Target: Spo0E family sporulation regulatory protein-aspartic acid phosphatase, from Bacillaceae.

Target sequence: MILKRVLELSKMINGQRQDMYVLTKIKGTAHPEVIKISQQLDKDILRLQSIIDEINPRHQTLTR

Starting antibody Fv, with heavy (HC) and light (LC) chains each numbered sequentially: VH: QVQLKESGPGLVAPSQSLSITCTVSGFSLTDTILSWIRQPPGKGLEWLGVIPDEDTTYYNSAFLSRLSISKDNSKSQVFLKMNSLQTDDTAIYYCVRYQGFALDVWGAGTTVTVSS VL: DVLMTQTPLSLPVSLGDQASISCRSSQSLLNIFGANALEWYLQKPGQSPQLLIYKASPRASGVPDRFSGSGSGTDFTLKINRVEAEDLGLYYCFQSPTSPYTFGGGTKLEIK

In silico complex, binder last:
């Protein structure tokens, strides 16, 4: 279950990175659409890190 | 112009609680991730936690029992509350934007001194 | 916790010299996407830190090209090709793949 969640989220993040790369080449890094995708990507990477930390028995991630 | 401004109490007695407000301007807080970082006098930097959304916060586990981070997107404000202060909690407290997988914009910081 | 070890602690230089600062992590900073989650920050006297380098090597916007980051895994280097007076201050490395996210102890770049 946890490993499958990591793999699925990783695939989604890689897709978002590719989409951001393409959009950045068209519109530039300062464009609002590029910034918005970048912000969502940052949130998804933080979520992935939280899931990975659940595998480590020394850490507990507190979420609402 | 992108700005973050911390406002805190300055001086706090031991065992009391700290509350700091970070007010942001020049960007929308709704989609933005903020982090809190502190710097004790003459020491390095220490990460406290990060808040990507109003209902999701990730904390440094060393502070988990006494630290609360929240944000109010409609007011463009992020809040830090820390309970049970001791003298070694004396530090400059920064709010910092996390964007592009980095801490890209830092507030000027607010100094908090924990002393009798 | 991931230990971030910076050397040297103090680096006296003459203006125009090349400076080199090392950061070593107690475990690999390479994430599952193949990127090193390692950043460099400069804190000038009396100021808050500012981002210089992210993902070990790309420069942040507005950072001069005399700054270069390199390294992978556990060993990282920040180089300053021709030190200018505005480069003086405290340099920190930072890791974020592993909570708690941690900074190095700092390197003070100062004039001889």
């Amino acid at each position: 279950m946890i490993l499958k969640r990591v793999l699925e989220l990783s695939k989604m993040i890689n897709g978002q990175r590719q989409d951001m790369y393409v959009l950045t080449k068209i519109k530039g890094t300062a464009h609002p659409e590029v910034i918005k995708i970048s912000q969502q990507l940052d949130k998804d990477i933080l979520r992935l890190q939280s899931i990975i930390d659940e595998i480590n028995p020394r850490h507990q991630t507190l979420t609402r | 112009q992108v700005q973050l401004k911390e406002s805190g109490p300055g001086l706090v007695a031991p065992s009391q609680s700290l509350s700091i407000t970070c007010t942001v301007s020049g960007f929308s807080l709704t989609d933005t991730i903020l982090s809190w970082i502190r710097q004790p006098p003459g020491k390095g930097l220490e990460w406290l936690g990060v808040i990507p959304d109003e209902d999701t916060t990730y904390y440094n586990s060393a502070f988990l029992s006494r630290l609360s981070i929240s944000k109010d997107n409609s007011k463009s404000q992020v809040f830090l509350k820390m309970n049970s202060l001791q003298t070694d909690d004396t530090a400059i407290y920064y709010c910092v934007r996390y964007q592009g997988f980095a801490l890209d914009v830092w507030g000027a910081g607010t100094t908090v001194t924990v002393s009798s | 916790d991931v230990l971030m070890t910076q050397t040297p602690l103090s680096l006296p230089v003459s203006l125009g010299d090349q400076a080199s600062i090392s950061c070593r992590s107690s475990q690999s900073l390479l994430n599952i996407f193949g990127a090193n989650a390692l950043e460099w920050y400069l804190q000038k006297p009396g100021q808050s830190p500012q981002l210089l380098i992210y993902k070990a090597s790309p420069r942040a916007s507005g950072v001069p090209d005399r700054f270069s980051g390199s390294g992978s895994g556990t060993d990282f280097t920040l180089k300053i090709n021709r030190v200018e007076a505005e480069d003086l201050g405290l340099y920190y490395c930072f890791q974020s793949p592993t909570s708690p996210y941690t900074f190095g102890g700092g390197t003070k770049l100062e004039i001889k």

All structures here were computed rather than measured, and every effect on binding is likewise a prediction.

## Round 1

The binder bearing HC I33P and LC P100A was predicted to hold the target far less well than the starting design, the first incumbent. HC I33, in CDR-H1, had rested against target D42, K43 and L46, while LC P100 had no lasting contact. The variant had no reliable pose. Proline may have removed that packing surface or bent the loop, though the mutations were not separated.

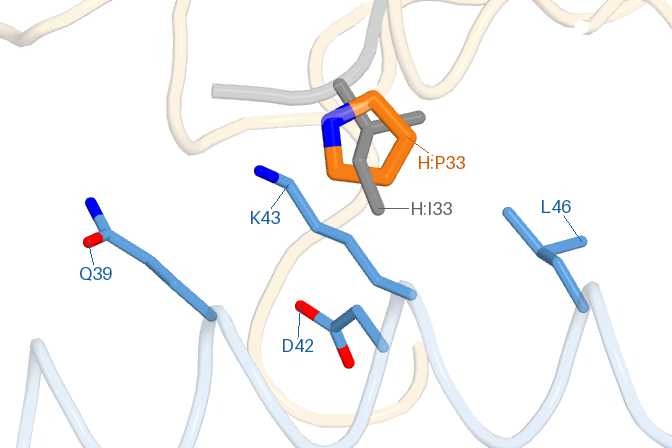
HC I33P beside target Q39, D42, K43 and L46, with the old side chain gray, the new one orange and target residues blue. These views use one predicted model apiece and draw its polar contacts as dashes; the discussion ignores those that don't recur across predictions.

## Round 2

With HC D31E, HC I33D and LC S96E, predicted recognition of the target was much poorer. HC D31 had formed a salt bridge with target K36, and LC S96 had grazed target Q49. No dependable complex emerged. Aspartate at HC 33 would put a negative charge beside acidic target D42 and nonpolar L46, a plausible cost.

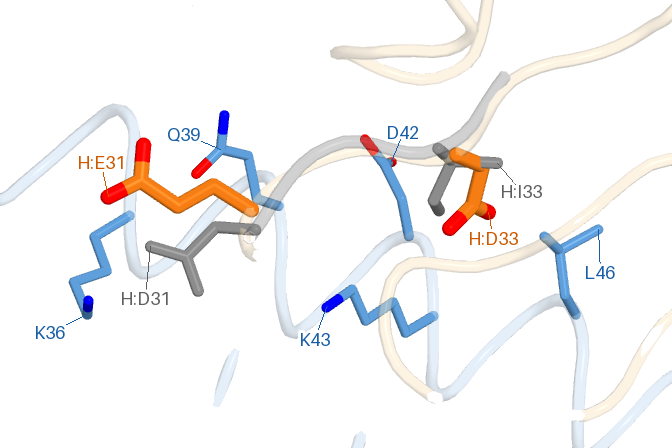
HC I33D and D31E laid onto the incumbent's pose, near target K36, D42, K43 and L46.

## Round 3

Relative to the incumbent, HC D31E with HC Y59W probably bound far worse. The variant could not be placed reliably. Glutamate kept the charge that had paired with target K36, and HC Y59 had made no steady contact, so the contacts did not explain so large a loss.

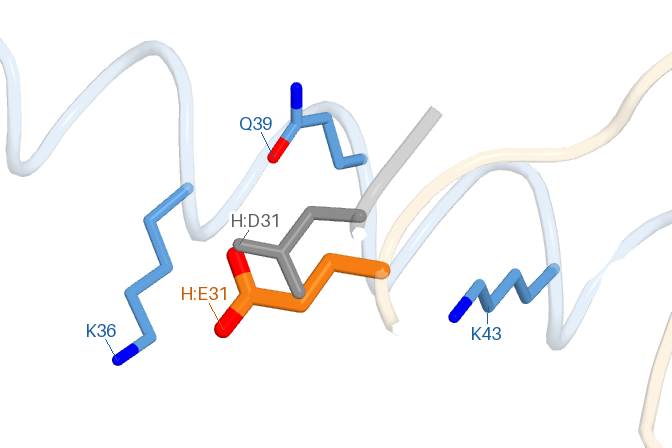
HC D31E with target K36, Q39 and K43.

## Round 4

What HC P52H and HC Q99H did to predicted binding was weaken it sharply. HC P52, in CDR-H2, had brushed target K43, and HC Q99, in CDR-H3, had hydrogen-bonded to target Q39. A rigid histidine ring might not reproduce glutamine's bond, but no trustworthy pose was available to check.

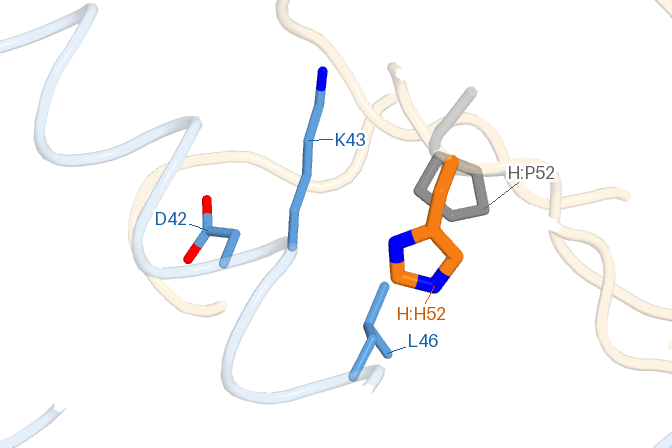
HC P52H laid onto the incumbent's pose, near target D42, K43 and L46.

## Round 5

Given HC D55F and HC Y98T, the variant was expected to fall short of the incumbent in binding. HC Y98 had lain against target D42 and L46, whereas HC D55 had no regular partner. The new pose was uncertain. Threonine may have been too small to fill the space, or the added phenylalanine may have disturbed CDR-H2.

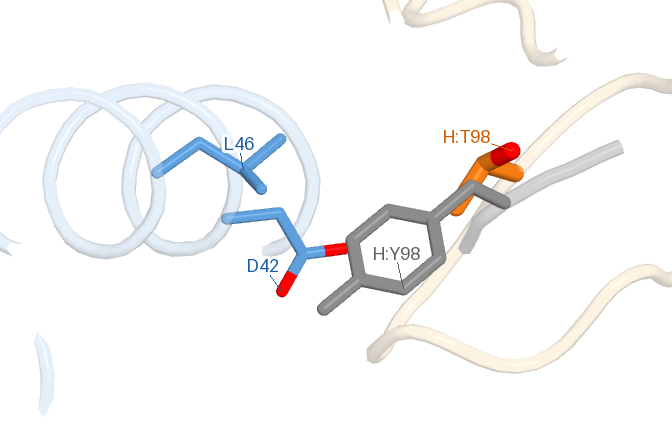
HC Y98T with target D42 and L46.

## Round 6

The binder carrying HC D31H, Q99H and F101K was modelled as sticking less well than the incumbent. HC F101 had packed against target I45 and hydrogen-bonded through its backbone to target D42. No clear pose resulted. Lysine seemed ill suited to the nonpolar contact, and the histidines also put the bonds to target K36 and Q39 at risk.

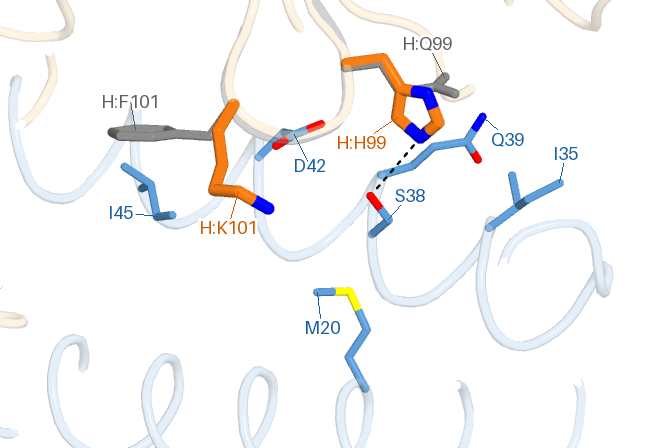
HC F101K and Q99H with target S38, Q39, D42 and I45.

## Round 7

In the variant with HC I33E, HC D53V and LC S99F, computed recognition was far poorer. HC D53 had formed a salt bridge with target K43, which valine cannot do, and LC S99 had only skimmed target D53. The complex was unresolved, but an acid at HC 33 again looked mismatched with target D42 and L46.

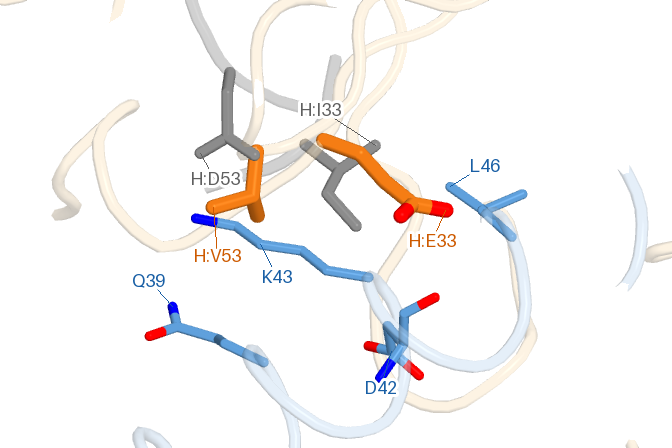
HC I33E and D53V laid onto the incumbent's pose, near target D42, K43 and L46.

## Round 8

Compared with the incumbent, HC F101M with LC T98K probably bound far better, and both were carried forward. HC M101 kept the backbone bond to target D42 and the packing against I45, and now also pressed against D42, perhaps because methionine bends where a ring cannot. LC K98 lightly touched target Q49, where threonine had no steady contact.

Elsewhere, LC F33 gained a backbone hydrogen bond to target R17 and LC P97 settled against target L46 and Q49, while LC I32 left target L48. Neither mutation could be credited alone.

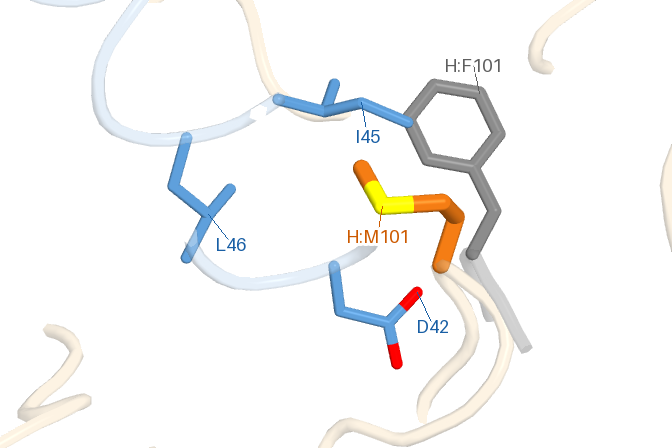
HC F101M with target D42, I45 and L46.

## Round 9

The modelled effect of HC D31P, P52T and Y98R was to weaken binding greatly. In the incumbent, HC D31 and P52 had only grazed the target, while HC Y98 had leaned on target L46. The variant found no convincing pose. A charge beside that leucine, or a proline stiffening CDR-H1, could have been responsible.

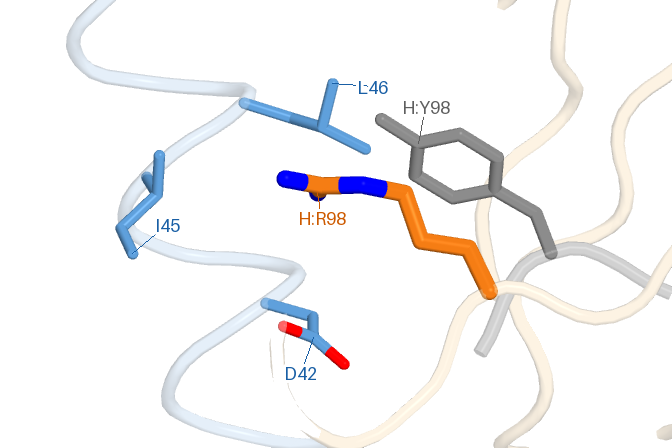
HC Y98R with target D42, I45 and L46.

## Round 10

Given HC P52I, HC G100R, LC S99L and LC Y101H, the variant was expected to surpass the incumbent in binding, and replaced it. Where proline had merely brushed target K43, HC I52 made a backbone hydrogen bond to it and packed along target K43, L46 and R47. HC R100 retained glycine's backbone bond to target D42, lay against target S38 and reached the backbone of target T29 with a hydrogen bond.

In CDR-L3, LC L99 traded serine's contact with target T61 for packing against target Q49 and S50. LC H101 hydrogen-bonded to target Q49, where tyrosine had skimmed target L46. The pose shifted: the HC D53 salt bridge moved from target K43 to R47, and LC I32 met target I13 and L48. HC L64 lost its packing with target L62, as did HC M101 with target D42. Fuller coverage of the helix plausibly explained the joint gain.

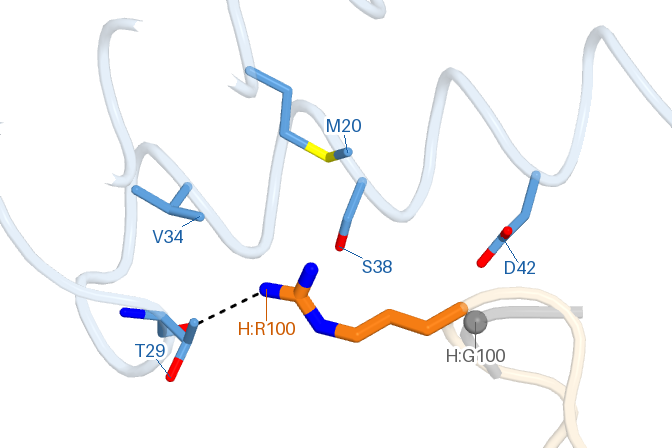
HC G100R with target T29, V34, S38 and D42.

## Round 11

The binder bearing HC I52L and R100H was predicted to stick less well than the incumbent. HC L52 still lay along target K43, L46 and R47 but lost the backbone bond to K43. HC H100 kept the backbone bond to target D42 and hydrogen-bonded to target S38, yet no longer reached target T29. Either lost bond may have mattered.

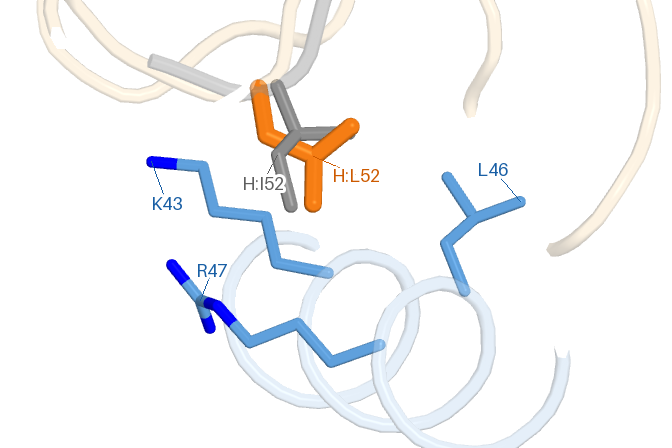
HC I52L with target K43, L46 and R47.

## Round 12

In the HC V50R, I52W and R100L variant, predicted recognition was far poorer. HC V50 had sat at the edge of target L46, and no credible pose remained. Arginine and tryptophan may have crowded the surface around that leucine, while leucine at HC 100 could offer no side-chain hydrogen bond to target T29.

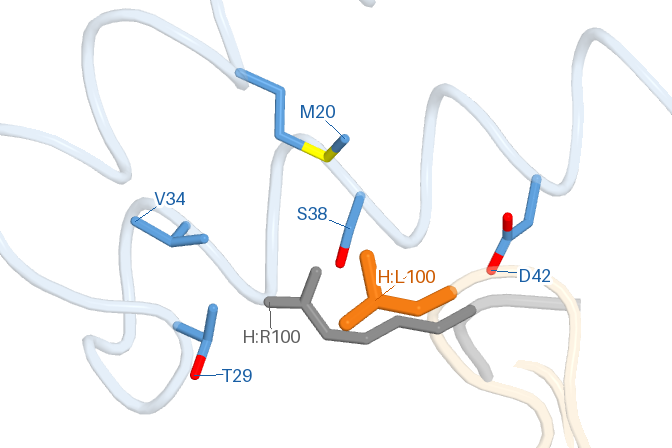
HC R100L with target T29, V34, S38 and D42.

## Round 13

Relative to the incumbent, HC T32S, Y98L and R100F with LC I32E probably bound about the same, and none was kept. HC F100 lost the bond to target T29 but preserved the contacts with target S38 and D42, suggesting that arginine was not indispensable. HC L98 and LC E32 only grazed target L46 and L48, respectively, where their predecessors had packed, and HC S32 brushed target K43 as well as Q39.

In possible compensation, HC T30 gained a backbone bond to target K43, and HC M101 packed against target D42 and L46.

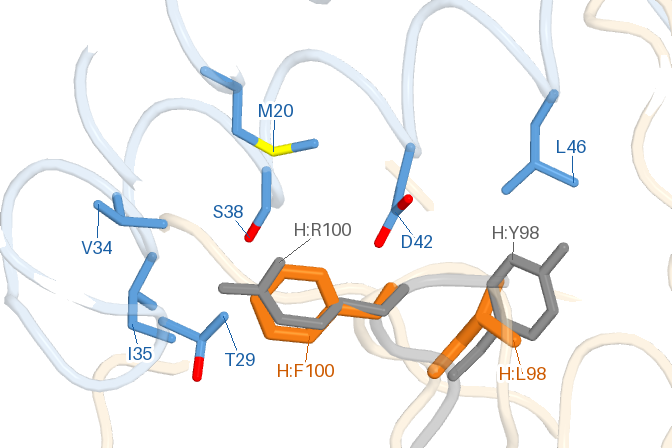
HC R100F and Y98L with target T29, S38, D42 and L46.

## Round 14

What HC I33V, HC Y98L, LC P58N and LC P97A did to predicted binding was leave it roughly as it was, so the incumbent stayed. HC V33 held target K43 and L46 but gave up D42, while packing at HC 98 moved from target L46 to D42. LC A97 kept proline's backbone bond to target Q49, and LC 58 remained without a steady partner.

HC T30, Q99 and M101 gained contacts with target K43, S38 and D42, respectively, and LC I32 lost target I13. Gains and losses apparently cancelled.

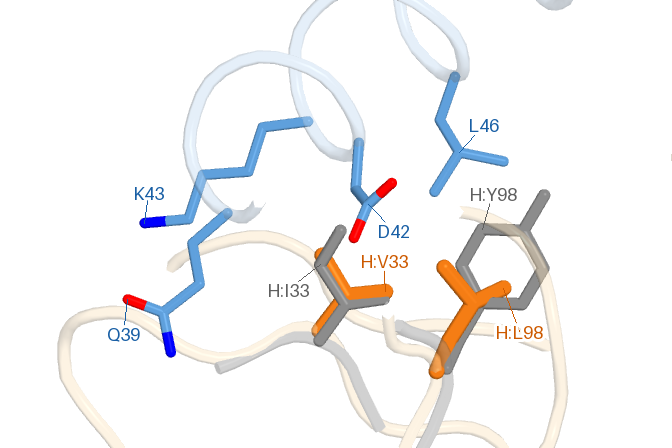
HC I33V and Y98L with target Q39, D42, K43 and L46.

## Round 15

With HC T32S, D53E and Y98L, the variant was expected to bind better than the incumbent, and took its place. HC D53 had paired only with target R47. The longer E53 formed salt bridges with both target K43 and R47 and packed against K43. HC S32 and L98 touched the target lightly, and HC T30 and M101 gained the same contacts as in round 13.

That round had shared HC T32S and Y98L without improving, which pointed toward D53E, although its other mutations prevented a clean comparison.

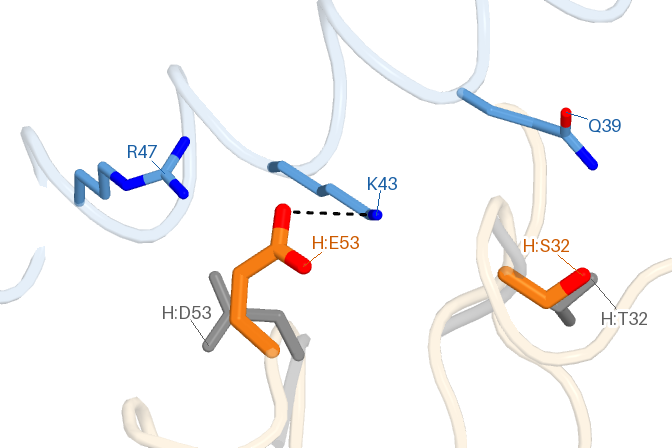
HC D53E and T32S with target Q39, K43 and R47.

## Round 16

The binder carrying HC I52W and R100N was computed to hold the target far less well than the incumbent. It had no well-defined pose. Tryptophan may have been too bulky for isoleucine's place against target K43, L46 and R47, as suspected in round 12, and asparagine was probably too short to reach target T29.

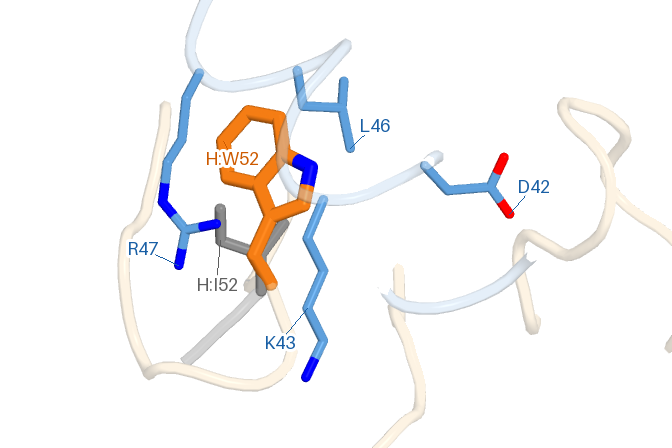
HC I52W laid onto the incumbent's pose, near target K43, L46 and R47.

## What the predictions favored

The best design came from round 15 and was predicted to bind far better than the start, with a well-defined interface. It carried HC T32S, P52I, D53E, Y98L, G100R and F101M, plus LC T98K, S99L and Y101H.

Final sequence: VH: QVQLKESGPGLVAPSQSLSITCTVSGFSLTDSILSWIRQPPGKGLEWLGVIIEEDTTYYNSAFLSRLSISKDNSKSQVFLKMNSLQTDDTAIYYCVRLQRMALDVWGAGTTVTVSS VL: DVLMTQTPLSLPVSLGDQASISCRSSQSLLNIFGANALEWYLQKPGQSPQLLIYKASPRASGVPDRFSGSGSGTDFTLKINRVEAEDLGLYYCFQSPKLPHTFGGGTKLEIK

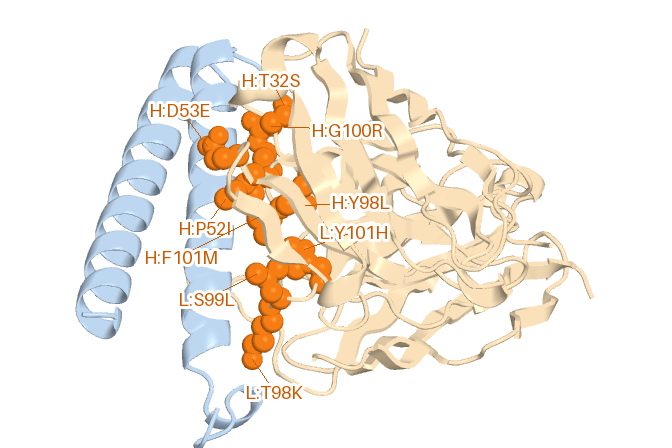
The whole final complex, with the target pale blue, the binder pale orange and side chains that differ from the start as orange spheres.

The predictions favored nonpolar side chains against the helical face around target D42, K43, I45 and L46: isoleucine or valine at HC 33, isoleucine at HC 52 and methionine at HC 101, with HC Y58 covering target L46 and S50. Beside these, they favored an acid at HC 53 long enough to reach both target K43 and R47, and glutamine at HC 99 for target Q39. At HC 100, arginine reached target T29, though phenylalanine was tolerated in one combination. Backbone bonds from HC 30 and 52 to target K43, and from HC 100 and 101 to target D42, completed this side.

On the light chain, the preferred design surrounded target Q49 with hydrogen bonds from LC H101 and the backbone of LC S96 and P97, with LC L99 packed alongside. Nonpolar LC I32 met target L48, and LC F33 covered target I13, R17 and I45.

The predictions disfavored variants with proline or an acid at HC 33, tryptophan at HC 52, valine at HC 53, threonine at HC 98, histidine at HC 99, a replacement for HC D31, or a positive charge at HC 50, 98 or 101. Each appeared alongside other mutations, so these preferences remained inferences from combinations.